# Nanobody design against an RloB family protein

Target, an RloB family protein: MVPRRSSMRPSSLSSSKRVISSMPRGNRPLDRKSGKPKPPRKRLSIYCEGRVTEKIYFCGLRSTLRAANVDVRVVPTKGNSHSIVRYAINDTGLARRSDIDFQRGDQVWCVFDVEAPQCHPGIEEAEKLASKYGIKLAVSNPCFELWLLLHFQEQRAYLTTANACTKLAVHLPDYNKRISFDAFAELYSGGRSRAVDLGAKFGEAANLVERNPWSSVWVLVDHIKSFSNE

Starting nanobody, numbered sequentially along the chain: QVQLQESGGGLVQAGGSLRLSCAAAGRTFSTDAMGWFRQAPGKEREFVGTMLLDIGTTYYADSVKGRFIISRDNAKNTVYLQMNSLKPEDTAVYYCAASGPLYIFGTSNRYWGQGTQVTVSS

Predicted starting complex, target first:
């Protein structure tokens, strides 16, 4: 026998004088007035590499959205820059979907690293594909750990992926274990400011590979935080 | 394809105010930021300010911060630049620009309007 799930009713109104546990009966189903149904929440889907770091960061951020008007979906994937974008296109069905979902404000984001000193192949293809399907990109050069590092300190000089990880570990002695998102939440304002300043520094550089160090993850985080209520 | 049309330029006395408008037409799902650049005679085009359309967040160049305000009309695809306390140094052709989230600050990979002249006399 399948166990019965306890249900929670937001409305506690009706009640008390009758046996309430039964479904409303009514031979007036057409009179079931209610206000308009609550519109579906917007969905913001985040496709990222399946590394523990990105998952902890975005799932932690999502859990801070109390009473949010958006459904944040974190989807770890395997692969490199353009493979993540292709995965997102297939998983969301964007090649077959109408413009209606975009009009409702649903968003698809792909998160990936440039890497240094050897960049991922297919970054330009990832940009072209994302643009074609209205997918937004959040990119870190050399890597997501640079975005995390900016929460703790400035970084203006070139660095490799290995350098970023080493520098981050100074601030997070338990890195690669379960890290607390609370530390990043408290440091977000400073990290955001540093990432914005790097964006302004590299403003004329058209090639993403040349923007080192740099991260646009702050744009994605700002979008997510904008949906928080109270 | 996004098409941008500026309006509202003109001649104004130093210390005065002017409001520029930028109407967007065409497909906008590939653009996340709309903003303003300017180009004075003999100089390179420079960033003035931008707004992230989905969230309303703005960012300004230091030279205009506190004097210029970007706003939008949610019912229309129109972004405004309110320019207050104008100085002769603000004299330039002002360009509306639109881009995705990777290209907020630079001149690359964006759509441009035709430009509108702003002249601030002393």
């Amino acid at each position: 026998m399948v166990p019965r799930r306890s249900s929670m009713r937001p409305s506690s109104l009706s009640s008390s004088k009758r046996v309430i546990s039964s479904m409303p009966r009514g031979n007036r189903p057409l009179d079931r007035k209610s206000g308009k149904p609550k519109p579906p929440r917007k969905r913001l889907s985040i496709y990222c590499e399946g590394r523990v770091t990105e998952k902890i960061y975005f799932c932690g951020l999502r859990s801070t959205l109390r009473a949010a008007n958006v459904d944040v979906r974190v989807v770890p994937t395997k692969g490199n820059s353009h493979s993540i974008v292709r995965y997102a296109i297939n998983d969301t069905g964007l090649a077959r979907r109408s413009d209606i979902d975009f009009q409702r404000g649903d968003q698809v984001w792909c998160v990936f690293d440039v890497e240094a000193p050897q960049c991922h192949p297919g970054i330009e293809e990832a940009e072209k594909l994302a643009s074609k399907y209205g997918i937004k990109l959040a990119v870190s050069n050399p890597c997501f750990e640079l975005w995390l590092l900016l929460h703790f300190q400035e970084q203006r000089a070139y660095l490799t992926t290995a350098n970023a990880c080493t520098k981050l570990a100074v601030h997070l002695p338990d890195y690669n274990k379960r890290i607390s998102f609370d530390a990043f939440a408290e440091l977000y304002s400073g990290g955001r400011s540093r990432a914005v300043d790097l964006g302004a520094k590299f403003g004329e550089a058209a090639n993403l590979v040349e923007r080192n160090p740099w991260s646009s993850v702050w744009v994605l985080v700002d979008h997510i935080k904008s949906f928080s209520n109270e | 394809q996004v098409q941008l049309q500026e309006s509202g330029g003109g001649l104004v006395q130093a210390g005065g105010s002017l409001r520029l408008s930028c109407a967007a037409a065409g497909r906008t799902f590939s653009t996340d930021a709309m903003g303003w650049f300017r180009q004075a005679p003999g100089k390179e085009r420079e960033f003035v300010g931008t707004m992230l359309l989905d969230i309303g967040t703005t960012y300004y160049a230091d030279s205009v911060k506190g004097r210029f305000i970007i706003s939008r009309d949610n019912a229309k695809n129109t972004v405004y630049l309110q320019m207050n306390s104008l100085k002769p140094e603000d004299t330039a052709v002002y360009y509306c620009a639109a881009s995705g989230p990777l290209y907020i600050f630079g001149t690359s990979n964006r759509y441009w309007g035709q430009g509108t002249q702003v002249t601030v006399s002393s």

All structures and binding outcomes here come from computation, not from experiment.

Candidate 1. The model predicts that I55T+Y103S+G106K greatly weakens the interface. In the starting binder, Ile55 in CDR2 rests against target Asp222, His223 and Ser226. In CDR3, Tyr103 hydrogen-bonds to target Glu127, and Gly106 pairs backbone to backbone with target Gly203. The candidate has no reliable placement, and no single edit can be blamed. The starting design remains the parent sequence.

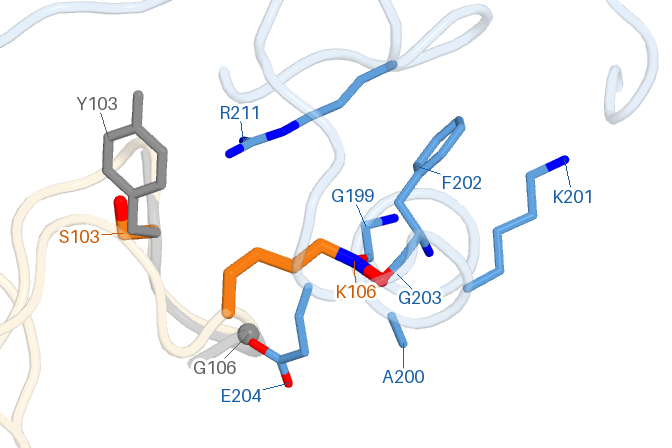
G106K and Y103S near target Gly203, Glu204 and Arg211, with old side chains gray, new ones orange and target residues blue. Here and below, any dashes link polar atoms that lie close in one sampled model; a bond that most other predictions lack is treated as absent in the text.

Candidate 2. The sequence containing I55Y is predicted to bind more tightly. Of the isoleucine's target partners, the tyrosine keeps only Ser226, but the binder shifts: its Pro101 meets target Val219, and its Phe29 moves from target Gly134 to target Phe102. The gain may come from this repositioning more than from the ring's own contacts. I55Y enters the parent sequence.

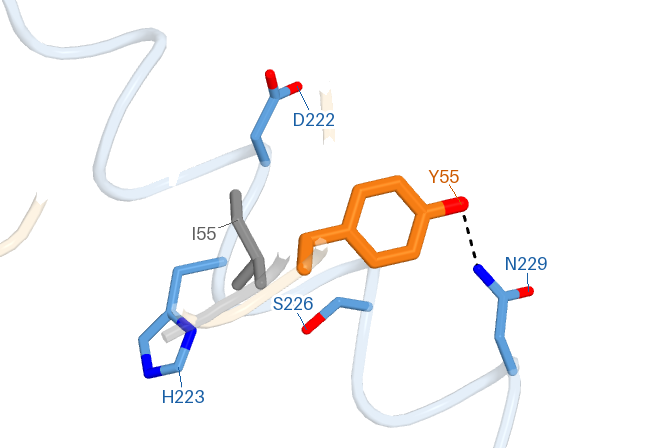
I55Y beside target Asp222, His223, Ser226 and Asn229.

Candidate 3. For predicted binding, F105N is strongly detrimental. Binder Phe105 covers Val196, Gly199 and Ala200 on a target helix, where small residues leave room for a large nonpolar group. Asparagine is shorter and polar, so it probably covers this patch poorly. No dependable complex emerges, and the edit is dropped.

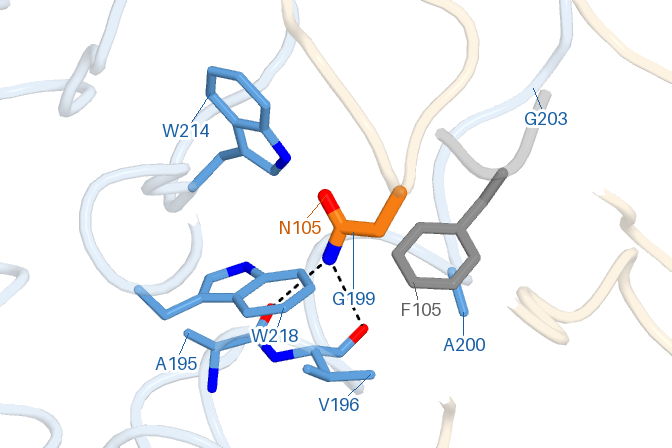
F105N with target Val196, Gly199, Ala200 and Trp218.

Candidate 4. In the model, L52R weakens the interface severely. Binder Leu52, in CDR2, lies against target Trp218, whereas the arginine candidate cannot be placed with confidence. A long, charged side chain may be hard to accommodate at this nonpolar contact. Leucine stays.

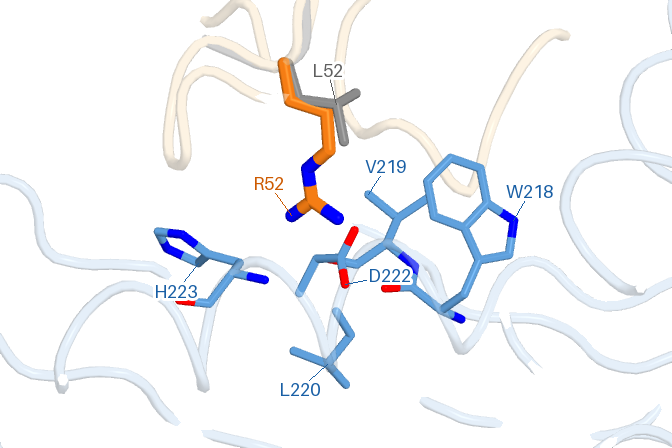
L52R laid onto the parent's pose, with target Trp218, Val219 and Asp222.

Candidate 5. The sequence containing Y55M+L102Y+F105R is expected to bind far more loosely. Binder Leu102, in CDR3, nestles among target Leu137, Val139, Leu208 and Trp214, a hydrophobic pocket that tyrosine may overfill. Arginine also brings charge to the patch under binder Phe105, and methionine replaces the ring touching target Ser226. With no trustworthy pose, these causes remain entangled. None of the edits is kept.

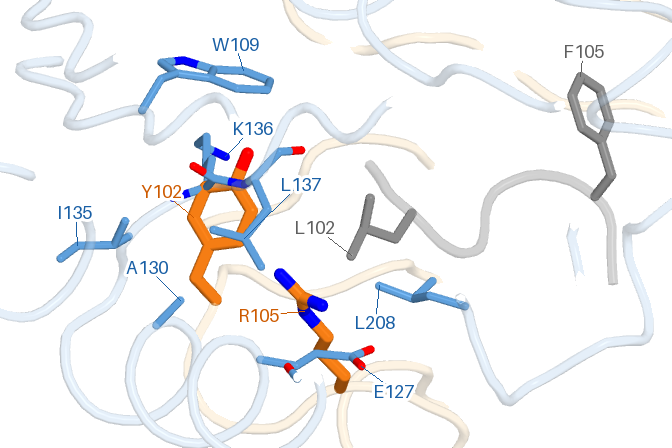
L102Y and F105R laid onto the parent's pose, with target Glu127, Leu137 and Leu208.

Candidate 6. As far as predicted binding goes, Y59I+F105M+G106Q is about neutral. Binder Ile59 keeps the tyrosine's contact with target Val196 and adds Trp218. Methionine covers the same patch as binder Phe105, suggesting that aromaticity is not essential there. Binder Gln106 trades the backbone bond with target Gly203 for a hydrogen bond to the backbone of target Gly199. The pose shifts, and gains could be masking losses. The parent sequence stands.

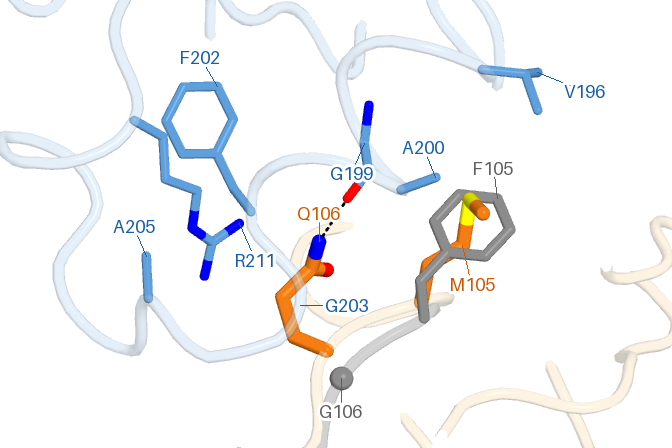
F105M and G106Q with target Val196, Gly199, Ala200, Gly203 and Arg211.

Candidate 7. The model has L52A greatly weakening the interface. Alanine probably cannot reach target Trp218 as leucine does, and the binder finds no convincing position. Together with the arginine result, this suggests a need for nonpolar bulk at binder position 52. The edit is discarded.

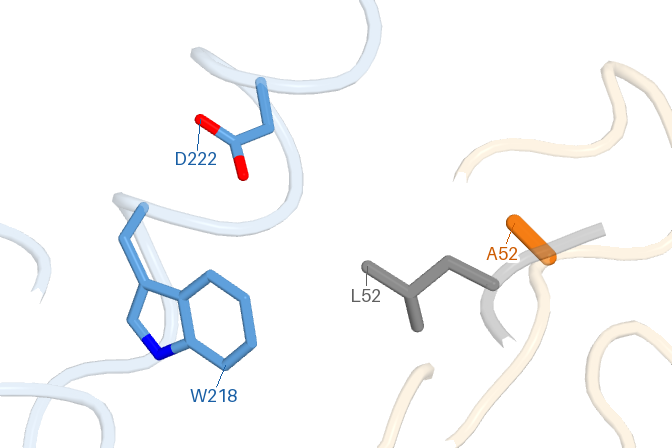
L52A beside target Trp218 and Asp222.

Candidate 8. With L102G, the binder is predicted to hold the target far more loosely. Binder Leu102 fills the pocket around target Leu137 and Val139 while its backbone hydrogen-bonds to target Arg211. Glycine would empty that pocket and make the loop more flexible, either of which could explain the lack of a settled pose. Leucine is retained.

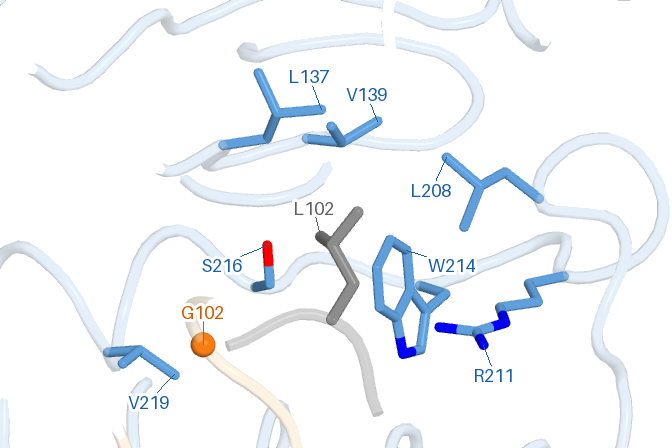
L102G laid onto the parent's pose, with target Leu137, Val139, Leu208, Arg211 and Trp214.

Candidate 9. For modelled binding, F105G is strongly detrimental. No side chain remains to cover target Val196, Gly199 and Ala200, and the binder's placement becomes uncertain. Since asparagine also fares badly, lost nonpolar coverage is the likely common cause. The parent sequence keeps Phe105.

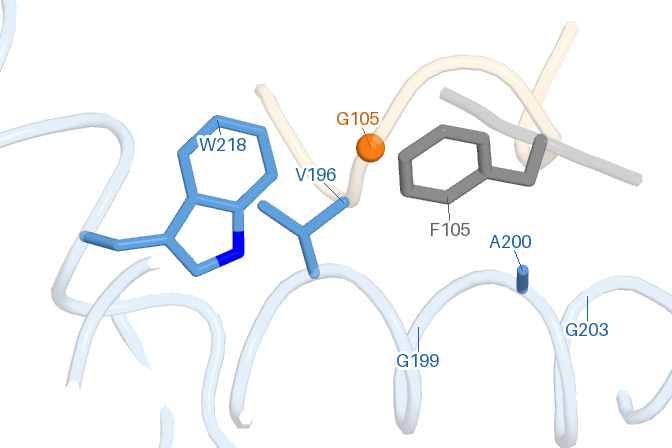
F105G laid onto the parent's pose, with target Val196, Gly199 and Ala200.

Candidate 10. The model predicts that T57F strengthens the interface. Binder Thr57, in CDR2, only grazes target Arg192, whereas phenylalanine lies against Arg192, Val196 and Trp218. Nearby, binder Tyr59 gains contact with target Ala200. The ring appears to cover nonpolar surface beyond threonine's reach. T57F joins I55Y in the parent sequence.

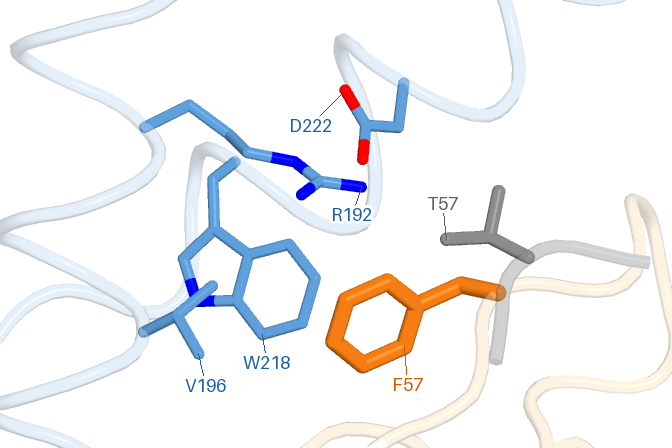
T57F with target Arg192, Val196, Trp218 and Asp222.

Candidate 11. The sequence containing R27V+F29K+Y103N is expected to bind about as tightly as the parent sequence. In CDR1, position 27 makes no lasting target contact with either residue, while Lys29 keeps target Gly134 and adds target Phe102 and a backbone hydrogen bond to target Lys136. Binder Asn103 loses the tyrosine's hydrogen bonds to target Glu127 and Ala206 but forms one to Arg211. These exchanges may balance out, and none is carried forward.

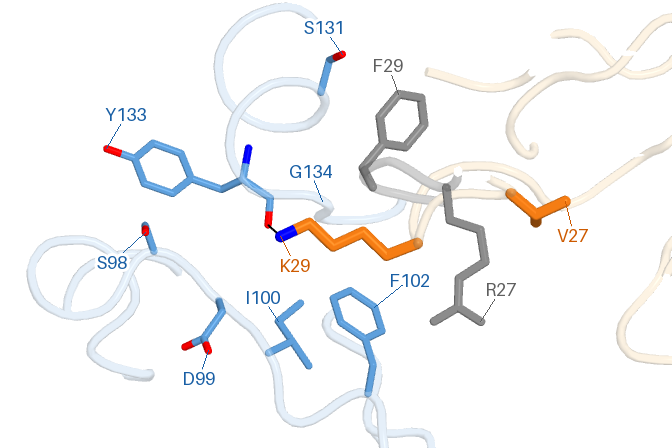
F29K and R27V near target Phe102, Tyr133 and Gly134.

Candidate 12. As far as computed binding goes, D32Y+L102P+F105I is highly detrimental. Tyrosine cannot reproduce the salt bridge from binder Asp32 to target Lys136. Proline constrains the backbone and lacks leucine's reach into the pocket, while isoleucine replaces the flat ring over target Gly199 and Ala200. Any of these could contribute, and there is no credible complex to inspect. The parent sequence is unchanged.

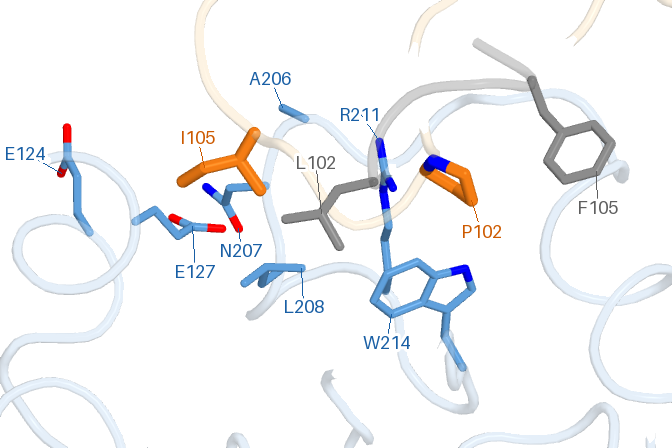
L102P and F105I with target Glu127, Leu208, Arg211 and Trp214.

Candidate 13. In the model, Y55I+P101I+T107K strengthens the interface. Binder Pro101 touches only target Trp109, whereas isoleucine also reaches Lys136 and Val219. Binder Lys107 replaces threonine's hydrogen bond to target Glu204 with a backbone bond and packing, though no salt bridge appears. Restored binder Ile55 still touches target Asp222 and His223, without tyrosine's hydrogen bond to Asp222. Extra nonpolar contact at position 101 is a plausible cause, but no candidate isolates it. All three edits enter the parent sequence.

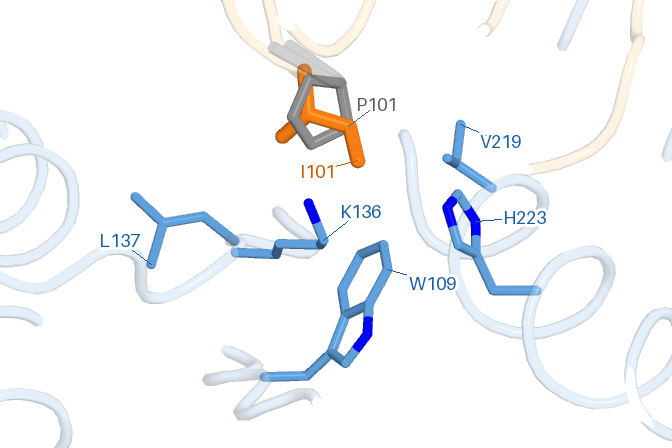
P101I with target Trp109, Lys136 and Val219.

Candidate 14. The sequence containing Y59N is predicted to bind far more loosely. Binder Tyr59 lies across target Val196 and Ala200, and the asparagine candidate has no well-defined pose. Isoleucine is tolerated here in candidate 6, albeit with other edits and an earlier parent, so nonpolar bulk probably matters more than the hydroxyl. Tyrosine stays.

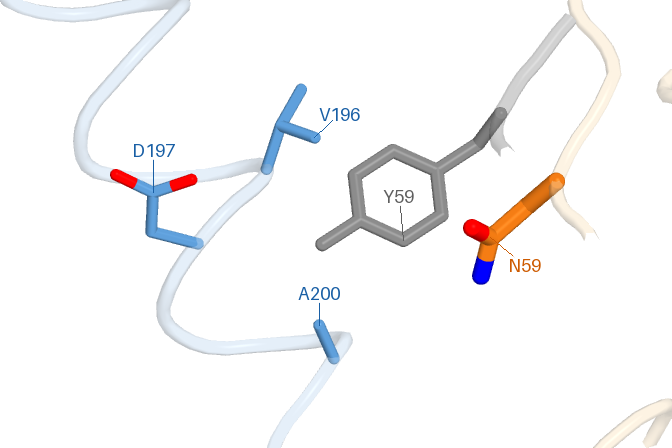
Y59N beside target Val196, Asp197 and Ala200.

Candidate 15. For predicted binding, F57L+L102M+F105V is detrimental. Binder Leu57 leaves the phenylalanine's site for target Asp222 and Ser226. Binder Met102 occupies the pocket but loses the backbone bond to target Arg211, and binder Val105 exchanges target Ala200 for Trp218. Elsewhere, binder Leu52 and Tyr59 lose target Trp218 and Val196, respectively. The packing seems to rearrange for the worse, with no one edit clearly responsible. The candidate is set aside.

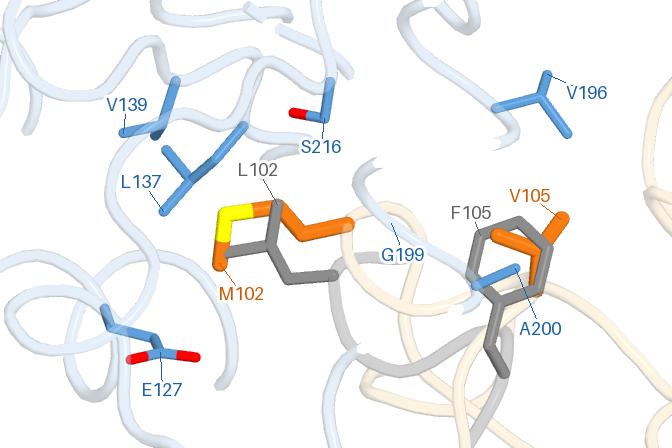
L102M and F105V with target Leu137, Val139, Gly199 and Ala200.

The best design overall is candidate 13: QVQLQESGGGLVQAGGSLRLSCAAAGRTFSTDAMGWFRQAPGKEREFVGTMLLDIGFTYYADSVKGRFIISRDNAKNTVYLQMNSLKPEDTAVYYCAASGILYIFGKSNRYWGQGTQVTVSS

It differs from the start by T57F+P101I+T107K, since position 55 returns to isoleucine. Its interface is modelled with confidence, and its predicted binding is far better than the starting design's.

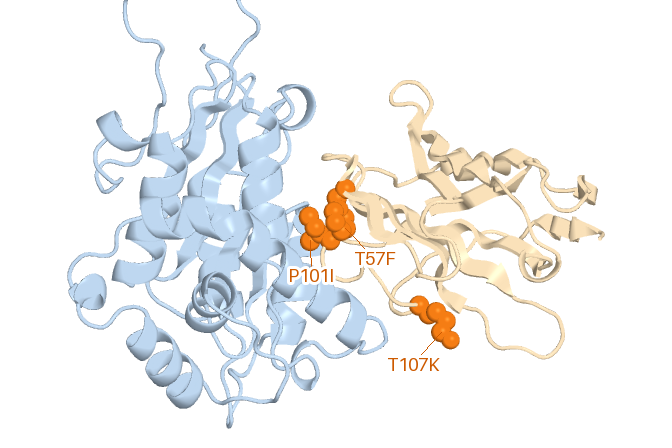
The final complex, with the target pale blue, the binder pale orange and side chains that differ from the start as orange spheres.

The predictions favor broad hydrophobic coverage from CDR2 and CDR3. Binder position 102 prefers leucine in the pocket of target Leu137, Val139, Leu208 and Trp214, and position 52 prefers leucine against target Trp218. The target helix spanning Arg192 to Ala200 suits large, mostly nonpolar binder side chains: Phe57, Tyr59 and Phe105, with Ile59 and Met105 tolerated in one combination. Binder Ile101 and Lys107 are favored as part of a joint edit, and position 55 accepts isoleucine or tyrosine.

Around this core, the best model keeps polar links from binder Asp32 and Asp54 to target Lys136, from binder Tyr103 to target Glu127, and from the CDR3 backbone to target Gly203, Glu204 and Arg211. Binder positions 27, 29, 103 and 106 show some latitude, though only in combined edits. The predictions most clearly disfavor very small, strongly polar or charged replacements in the hydrophobic core, as L52A, L52R, Y59N, L102G, F105N and F105G each show alone.